# Substitutions in a minibinder against a SWIM zinc finger protein

The target was the SWIM zinc finger protein of Desulfallas thermosapovorans.

Target sequence: MLRRLLGKVDDGRFGRALAGMQAGWQWECKERKAGYVEGYVKHGSKQYMVVIERRGRGGTARCSCEDAVKRGVLCKHIAFAAMSELGLAAAARSAHRQLQVLGR

Starting binder sequence: NNKKKLISPEAMKEITMVIGKYLKKIVGEEDPEIMIKKFSEIKKDFIKEIKKVAKKYGLSEEDVAKNALNYLYELVAALLPPSYLDELAKFMQ

Computed backbone of the complex, before any changes:
């Protein structure tokens, strides 16, 4: 479900979601059950509801952000929620810290 | 200068976008053997793109490429069952 959904996100939104893990975005899961995930993506004073739901082999997702509502796309917040549910946050933050400090 | 030890926010953002682009090519593949094959197949192009970003920002192409490849490796490794990690690591030469 989650990995197939991420494969459908465009390159730009995917990259911005990954950058969100380094920019202090947080995923707060409110409900997790088989084929269903619901929660909030938070950064600063803003929060966006994300729902991801199984449909056959893949999934559908919704977000309360303008990008998702107006364009019907898999937004960066949906991608960030999926990445967080897959457990990528710790690896991304650790690897980012190591990359940040490069000399000459 | 000593102040060139940190990668600027602008450079880091571009490097992260390249990492995301290549992770996206792999993430949808749920078969661990095929995931590792895809990682090995994209490695050359990934390194080329990272070196272009490093050059643009006056950074060491070799150091940035090495560390960016490790970043991508860590993300792919996090998606694999632990029993496949030795196989994945063979491509980190």
């Amino acid at each position: 479900m989650l990995r197939r959904l991420l494969g459908k996100v465009d390159d730009g939104r995917f990259g911005r979601a990954l950058a969100g893990m380094q920019a202090g975005w947080q995923w707060e899961c409110k409900e997790r059950k088989a084929g269903y995930v619901e929660g909030y993506v938070k950064h600063g004073s803003k929060q966006y509801m994300v729902v991801i739901e199984r449909r056959g082999r893949g999934g559908t997702a919704r977000c309360s952000c303008e990008d998702a509502v107006k364009r019907g796309v898999l937004c960066k917040h949906i991608a960030f929620a999926a990445m967080s549910e897959l457990g990528l946050a710790a690896a991304a933050r650790s690897a980012h810290r190591q990359l940040q400090v490069l000399g000459r | 200068n000593n102040k060139k030890k940190l990668i600027s926010p602008e450079a880091m953002k571009e490097i992260t976008m390249v990492i995301g682009k290549y992770l996206k090519k792999i993430v949808g593949e749920e078969d661990p053997e095929i995931m590792i094959k895809k990682f090995s197949e994209i490695k050359k192009d990934f390194i080329k793109e990272i070196k272009k970003v490093a050059k643009k920002y006056g950074l060491s192409e070799e150091d940035v490429a090495k560390n960016a490849l490790n970043y991508l490796y860590e993300l792919v490794a996090a998606l694999l069952p632990p029993s496949y990690l030795d196989e994945l690591a063979k491509f980190m030469q």

All structures and binding outcomes were computed predictions, not measurements.

## Candidate 1

The binder substitutions p.Lys5Val, p.Leu6Thr and p.Val64Met left predicted binding essentially unchanged. Binder position 5, in a loop, kept its hydrogen bond to target Leu102, a link between backbones that did not require lysine. Thr6 only grazed target Val101, where leucine had made firmer contact, while Met64 in helix 3 lay against target Leu102 as valine had. The starting design remained the incumbent, the best design so far.

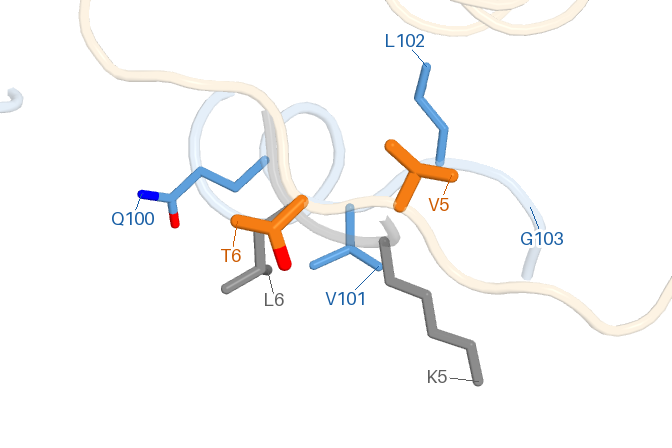
Binder substitutions p.Lys5Val and p.Leu6Thr are shown with old side chains in gray, new ones in orange and target residues Gln100 to Gly103 in blue. In every panel, a dashed line is a polar contact in that particular model; the text counts only contacts that most of the models share.

## Candidate 2

With p.Gly28Val and p.Asp63Glu, the design ranked higher and became the incumbent. In binder helix 3, Glu63 rested against target Leu102 and hydrogen-bonded to the backbone of target Gly103, both of which aspartate had scarcely reached. Val28 in helix 1 only skimmed target Arg3 and Gly7. Glutamate's extra methylene offered the likelier explanation, although the substitutions were not tested separately.

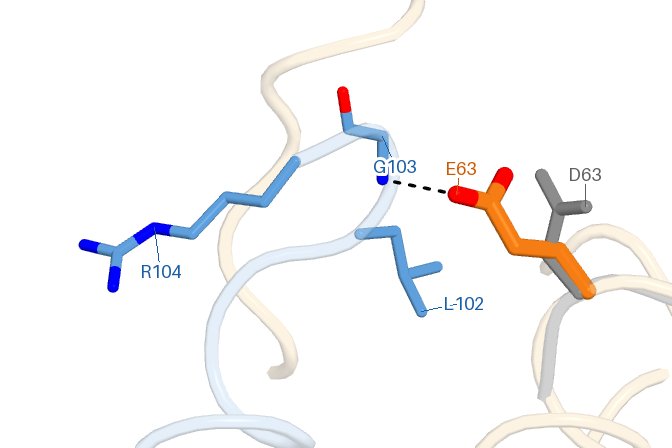
Substitution p.Asp63Glu is shown with target Leu102, Gly103 and Arg104.

## Candidate 3

Introducing p.Gly20Trp and p.Leu75Phe gave a far poorer predicted binder. Trp20 in helix 1 made new contacts with target Leu6, Gly7, Val9, Asp11 and Phe14, but binder Thr16 lost target Ala19, and binder Met17 lost target Gly12 and Gly15. Phe75 in helix 3 exchanged target Leu18 and Ala91 for Leu88. The bulky indole may have wedged helix 1 away from a surface that glycine let it approach.

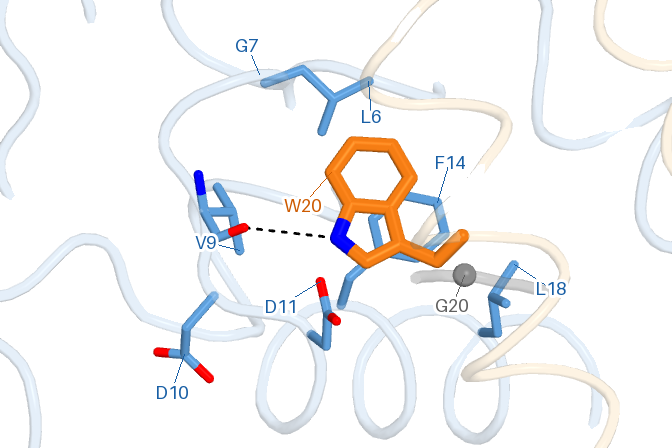
Substitution p.Gly20Trp is shown among target Leu6, Gly7, Val9, Asp11 and Phe14.

## Candidate 4

The predicted effect of p.Ile7Met with p.Leu23Phe was neutral, and neither was kept. Met7 in the binder loop preserved the backbone hydrogen bond to target Gln100 and the nonpolar contacts with target Leu99 and Leu102. Phe23 in helix 1 reached target Leu88 as well as Phe14. Losses elsewhere, including that between binder Val64 and target Leu102, may have offset the gains.

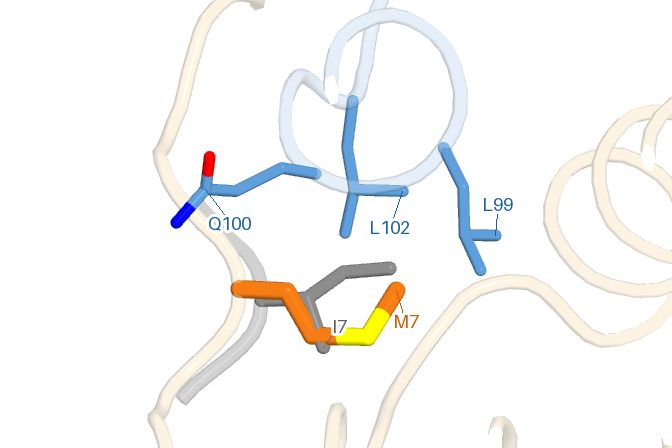
Substitution p.Ile7Met is shown beside target Leu99, Gln100 and Leu102.

## Candidate 5

The candidate carrying p.Met12Leu, p.Glu30Pro and p.Tyr71Leu ranked lower than the incumbent. Tyr71 in binder helix 3 had lain along target Ala92, Ala95, His96 and Leu99, hydrogen-bonding to target Gln22 and the Ala92 backbone. Leucine, lacking both ring and hydroxyl, retained only Ala95. Binder Leu12 kept methionine's partners and loop position 30 was peripheral, so loss of the tyrosine seemed the likeliest cause.

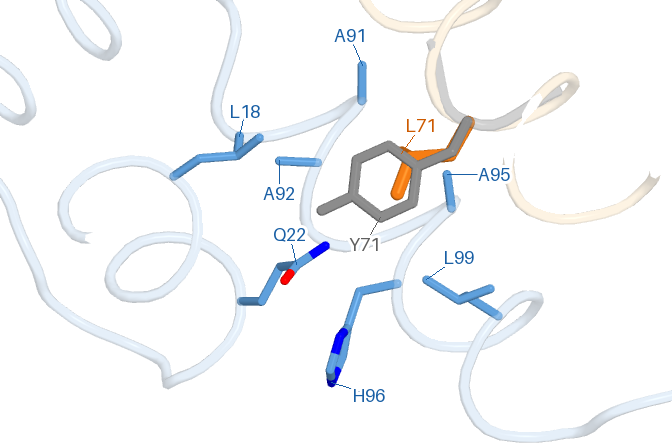
Substitution p.Tyr71Leu is shown with target Gln22, Ala92, Ala95, His96 and Leu99.

## Candidate 6

Together, p.Lys4Asn, p.Leu6Arg and p.Leu59Val made no appreciable difference to the ranking and were not retained. Binder Asn4 and Arg6 both settled against target Val101, whereas the shorter Val59 nearly lost contact with target Leu102. These loop positions appeared tolerant, though opposing effects could have cancelled.

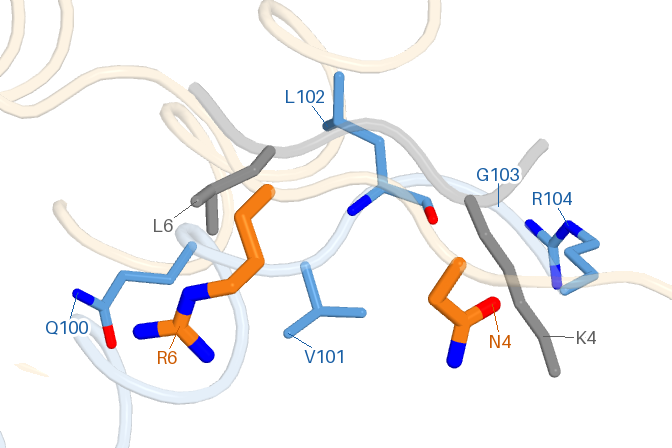
Substitutions p.Lys4Asn and p.Leu6Arg are shown along target Gln100 to Arg104.

## Candidate 7

The pair p.Tyr71Ala and p.Ala78Met was predicted to diminish binding. Binder Ala71 touched only target Ala95, giving up the tyrosine's hydrogen bonds and most of its nonpolar contact. Further along helix 3, Met78 remained as marginal to target Gly87, Leu88 and Ala91 as alanine had been, so its added length apparently offered no compensation.

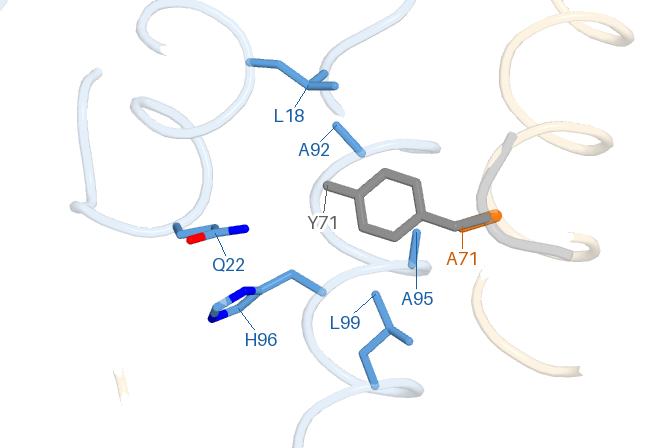
Substitution p.Tyr71Ala is shown with target Gln22, Ala92, Ala95, His96 and Leu99.

## Candidate 8

Combining p.Ile19Leu, p.Glu29Ala and p.Tyr71Trp produced a poorer predicted binder. Binder Trp71 preserved the tyrosine's packing and its bond to the target Ala92 backbone, but met target Gln22 without a hydrogen bond. Binder Leu19 still contacted target Leu18, while Ala29 lost a backbone hydrogen bond to target Arg3. Aromatic bulk alone seemed insufficient at position 71, although the losses at position 29 and at binder Glu63 may have contributed.

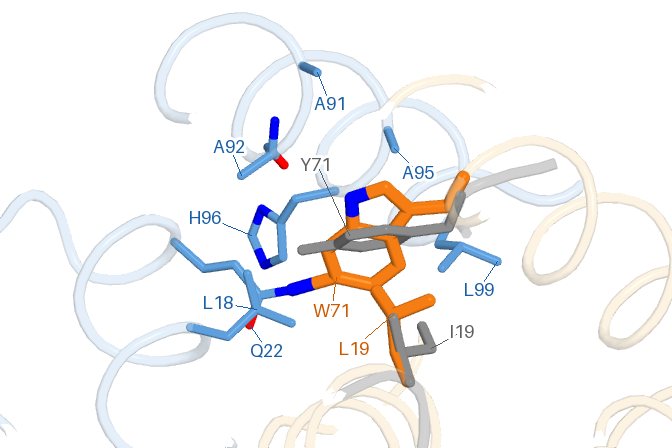
Substitutions p.Tyr71Trp and p.Ile19Leu are shown with target Leu18, Gln22, Ala92 and His96.

## Candidate 9

With p.Leu23Met and p.Glu29Thr, the candidate ranked about level with the incumbent, which stayed in place. Binder Met23 supplied a flexible nonpolar surface for target Phe14, much as leucine had. Binder Thr29 kept the hydrogen bond to target Arg3 through its own backbone, suggesting that glutamate's charge was dispensable there.

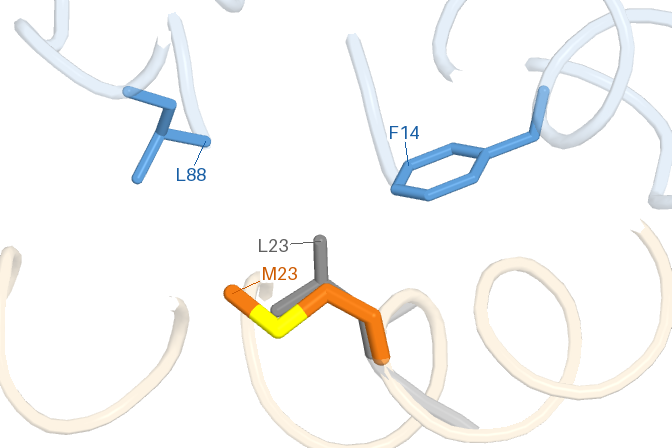
Substitution p.Leu23Met is shown near target Phe14 and Leu88.

## Candidate 10

The predicted effect of p.Leu23Phe, p.Glu74Leu and p.Leu79Phe was strongly negative. In binder helix 3, Phe79 kept leucine's contacts with target Arg3, Leu86 and Leu88 but lost its backbone hydrogen bond to Arg3. Leu74 contacted target Ala95 as glutamate had. Binder Phe23, tolerated in candidate 4, again reached target Leu88. The new rings may have crowded that residue, but the contacts did not clearly explain so large a drop.

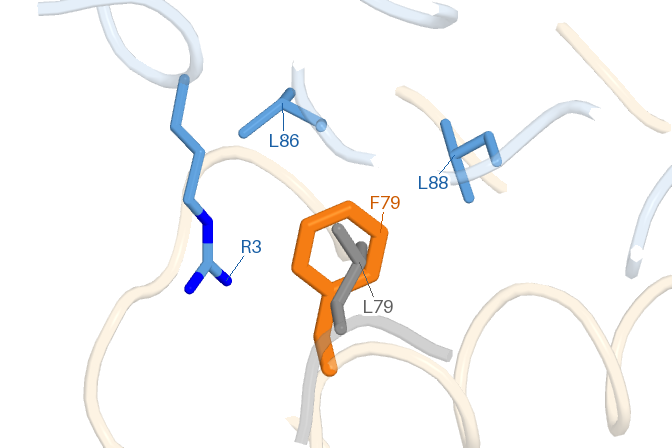
Substitution p.Leu79Phe is shown with target Arg3, Leu86 and Leu88.

## Candidate 11

The design with p.Met35Gln and p.Tyr71Met ranked lower. Binder Met71 reached target Gln22 and Ala95, but formed no hydrogen bonds to the target and left its Ala92, His96 and Leu99. Position 35 in binder helix 2 stayed at the fringe of target Arg3. The result suggested that a flexible nonpolar chain could not stand in for the tyrosine.

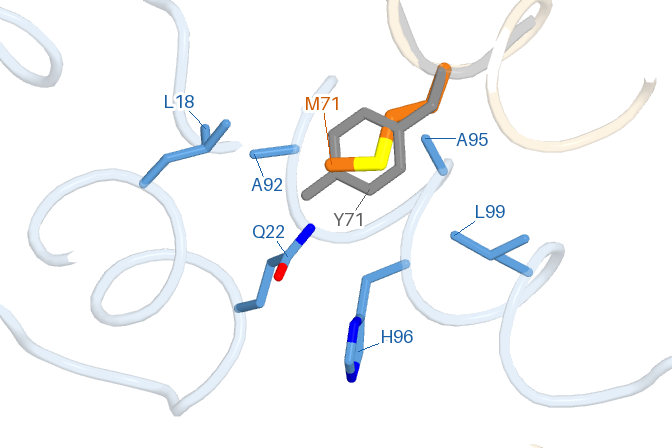
Substitution p.Tyr71Met is shown with target Gln22, Ala92, Ala95, His96 and Leu99.

## Candidate 12

Substitutions p.Val27Phe, p.Glu63Gln and p.Ala68Val were together predicted to diminish binding. Phe27 in binder helix 1 found no partners beyond valine's, target Leu6 and Phe14. Binder Gln63 lost the hydrogen bond to target Gly103. Binder Val68 gained contact with target Leu99 as neighbouring Asn67 lost it, and the backbone bond between binder Ile7 and target Gln100 disappeared. A looser hold on the target's C-terminal loop was a plausible cause.

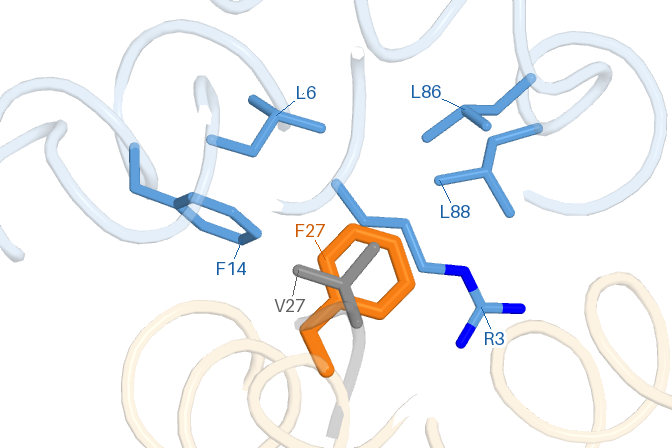
Substitution p.Val27Phe is shown among target Arg3, Leu6, Phe14, Leu86 and Leu88.

## Candidate 13

Introducing p.Lys21Glu, p.Leu23Met and p.Tyr71His yielded a poorer predicted binder. Binder His71 kept the hydrogen bond to target Gln22, but its smaller ring lost target His96, Leu99 and the bond to the Ala92 backbone. Glu21 in helix 1 placed a negative charge near target Asp11, while Met23 still met target Phe14. Reduced packing, charge repulsion or both could have been responsible.

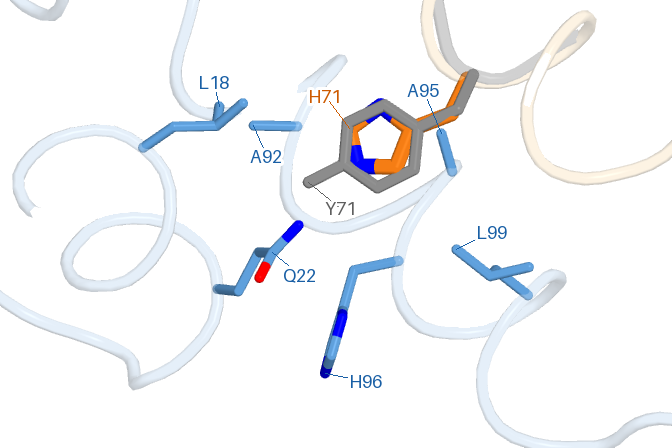
Substitution p.Tyr71His is shown with target Gln22, Ala92, Ala95, His96 and Leu99.

## Candidate 14

The candidate bearing p.Ile15Phe and p.Gly20Phe ranked far lower. Binder Phe20 engaged target Phe14, Leu18 and Met83, yet binder Thr16, Met17 and Ile19 parted from target Ala19, Gly12 and Leu18, respectively. Binder Phe15, like isoleucine, hardly reached target Leu99. As with tryptophan, a ring at position 20 appeared to gain contacts at the expense of the surrounding helix.

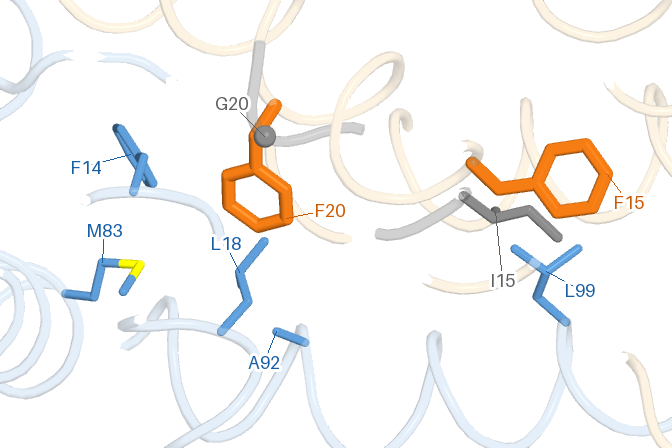
Substitutions p.Gly20Phe and p.Ile15Phe are shown with target Phe14, Leu18, Met83 and Leu99.

## Candidate 15

After p.Lys3His, p.Lys5Arg and p.Met35Ile, predicted binding was about the same, and the incumbent was retained. Binder Arg5 maintained the backbone pairing with target Leu102, as lysine and valine had. Binder His3 and Ile35 stayed at the edges of the interface, where side-chain identity probably mattered little.

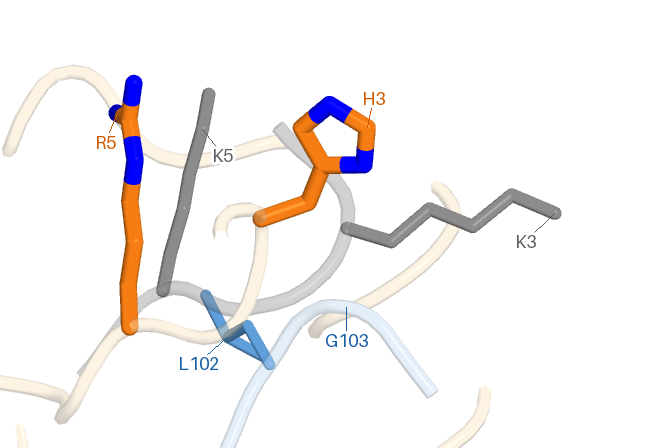
Substitutions p.Lys5Arg and p.Lys3His are shown beside target Leu102 and Gly103.

## Candidate 16

The combination of p.Ile7Pro, p.Glu30Asp and p.Glu63Gln had a negative predicted effect. Binder Pro7 had no stable target contact, and the backbone bonds from binder positions 5 and 7 to target Leu102 and Gln100 vanished. Proline lacks an amide hydrogen and restricts the backbone, which probably disrupted this pairing. Binder Gln63 again lost the bond to target Gly103. A new salt bridge between binder Asp30 and target Arg4 evidently did not compensate.

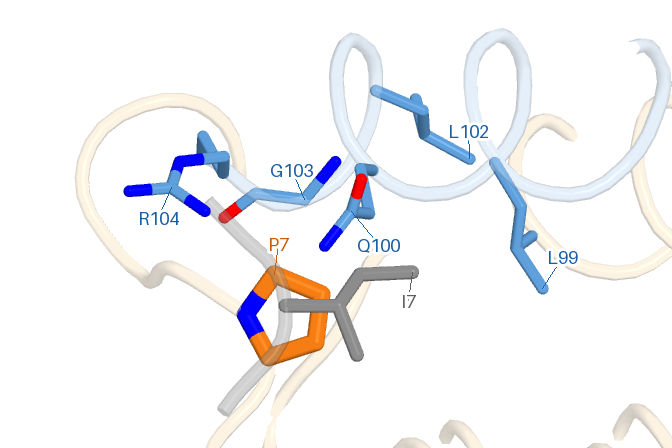
Substitution p.Ile7Pro is shown with target Leu99, Gln100 and Leu102.

## Candidate 17

Substitutions p.Lys3His, p.Leu23Phe and p.Asn67Lys were predicted to boost binding, and this candidate became the incumbent. Lys67 in binder helix 3 kept asparagine's contact with target Leu99 and added hydrogen bonds to the backbone of target Gln98 and Val101, a role suited to a long side chain ending in an amine. Binder Phe23 spanned target Phe14 and Leu88, while His3 made no lasting contact. Since His3 and Phe23 had each appeared in neutral candidates, Lys67 was the likeliest contributor, though it was not isolated.

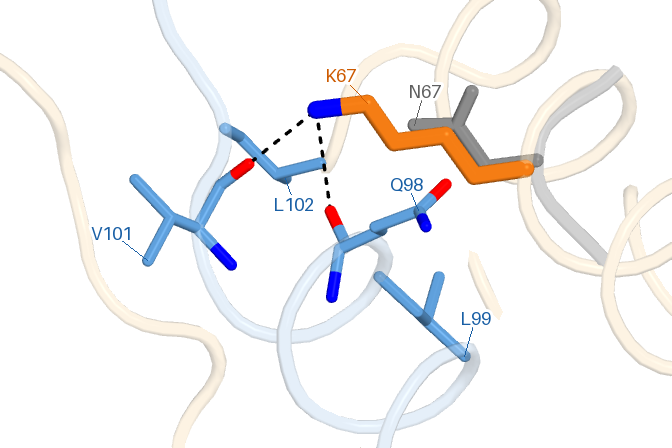
Substitution p.Asn67Lys is shown with target Gln98, Leu99, Val101 and Leu102.

## Candidate 18

With p.Lys5Leu, p.Gly20Asn and p.Glu63Asp, the design ranked far below the new incumbent. Binder Asn20 pressed against target Gly15 and Leu18, while binder Thr16 lost target Leu18 and Ala19, suggesting that even a modest side chain displaced helix 1. Reverting to Asp63 removed the bond to target Gly103 and may have added to the drop. Binder Leu5 preserved the backbone bond to target Leu102.

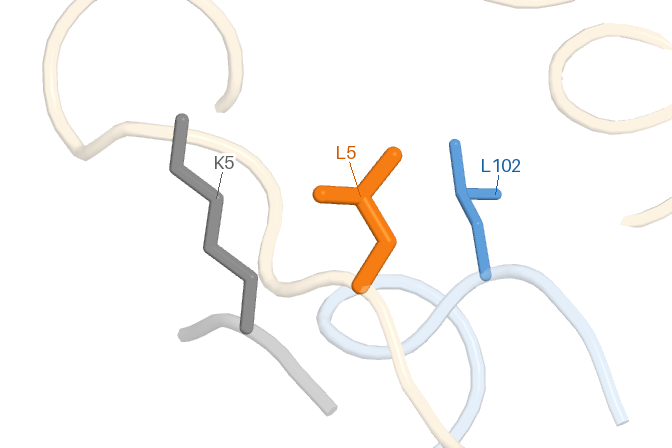
Substitution p.Lys5Leu is shown next to target Leu102.

## Final design and target preferences

Candidate 17 was the best design overall and a better predicted binder than the start, with a confidently modelled interface. It carried p.Gly28Val and p.Asp63Glu from candidate 2, together with p.Lys3His, p.Leu23Phe and p.Asn67Lys.

Final binder sequence: NNHKKLISPEAMKEITMVIGKYFKKIVVEEDPEIMIKKFSEIKKDFIKEIKKVAKKYGLSEEEVAKKALNYLYELVAALLPPSYLDELAKFMQ

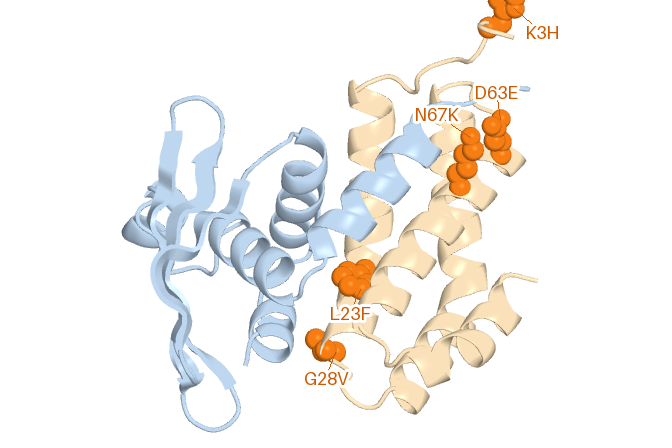
The final complex is shown with the target in pale blue, the binder in pale orange and side chains that differ from the start as orange spheres.

The predictions favored tyrosine at binder position 71, where it combined broad contact along target Ala92, Ala95 and His96 with a hydrogen bond to target Gln22. Every candidate replacing it ranked lower. In helix 1 they favored glycine at position 20, since candidates with tryptophan, phenylalanine or asparagine all ranked far lower, although each carried other substitutions. Around it, nonpolar binder residues 19, 23 and 27 covered target Leu18, Phe14 and Leu6. Binder Thr16 and Lys24, never varied, supplied polar links to target Gln22 and Asp11.

At the target's C-terminal end, the predictions favored intact backbone pairing through binder positions 5 and 7, with varied side chains tolerated at 5 and isoleucine or methionine at 7. They also favored long polar side chains that reached the target backbone, namely binder Glu63 and Lys67. Features to avoid, as inferred from combined substitutions, were added bulk at binder position 20, replacement of Tyr71 and proline at 7, and more tentatively an acidic residue at 21 or paired phenylalanines at 23 and 79.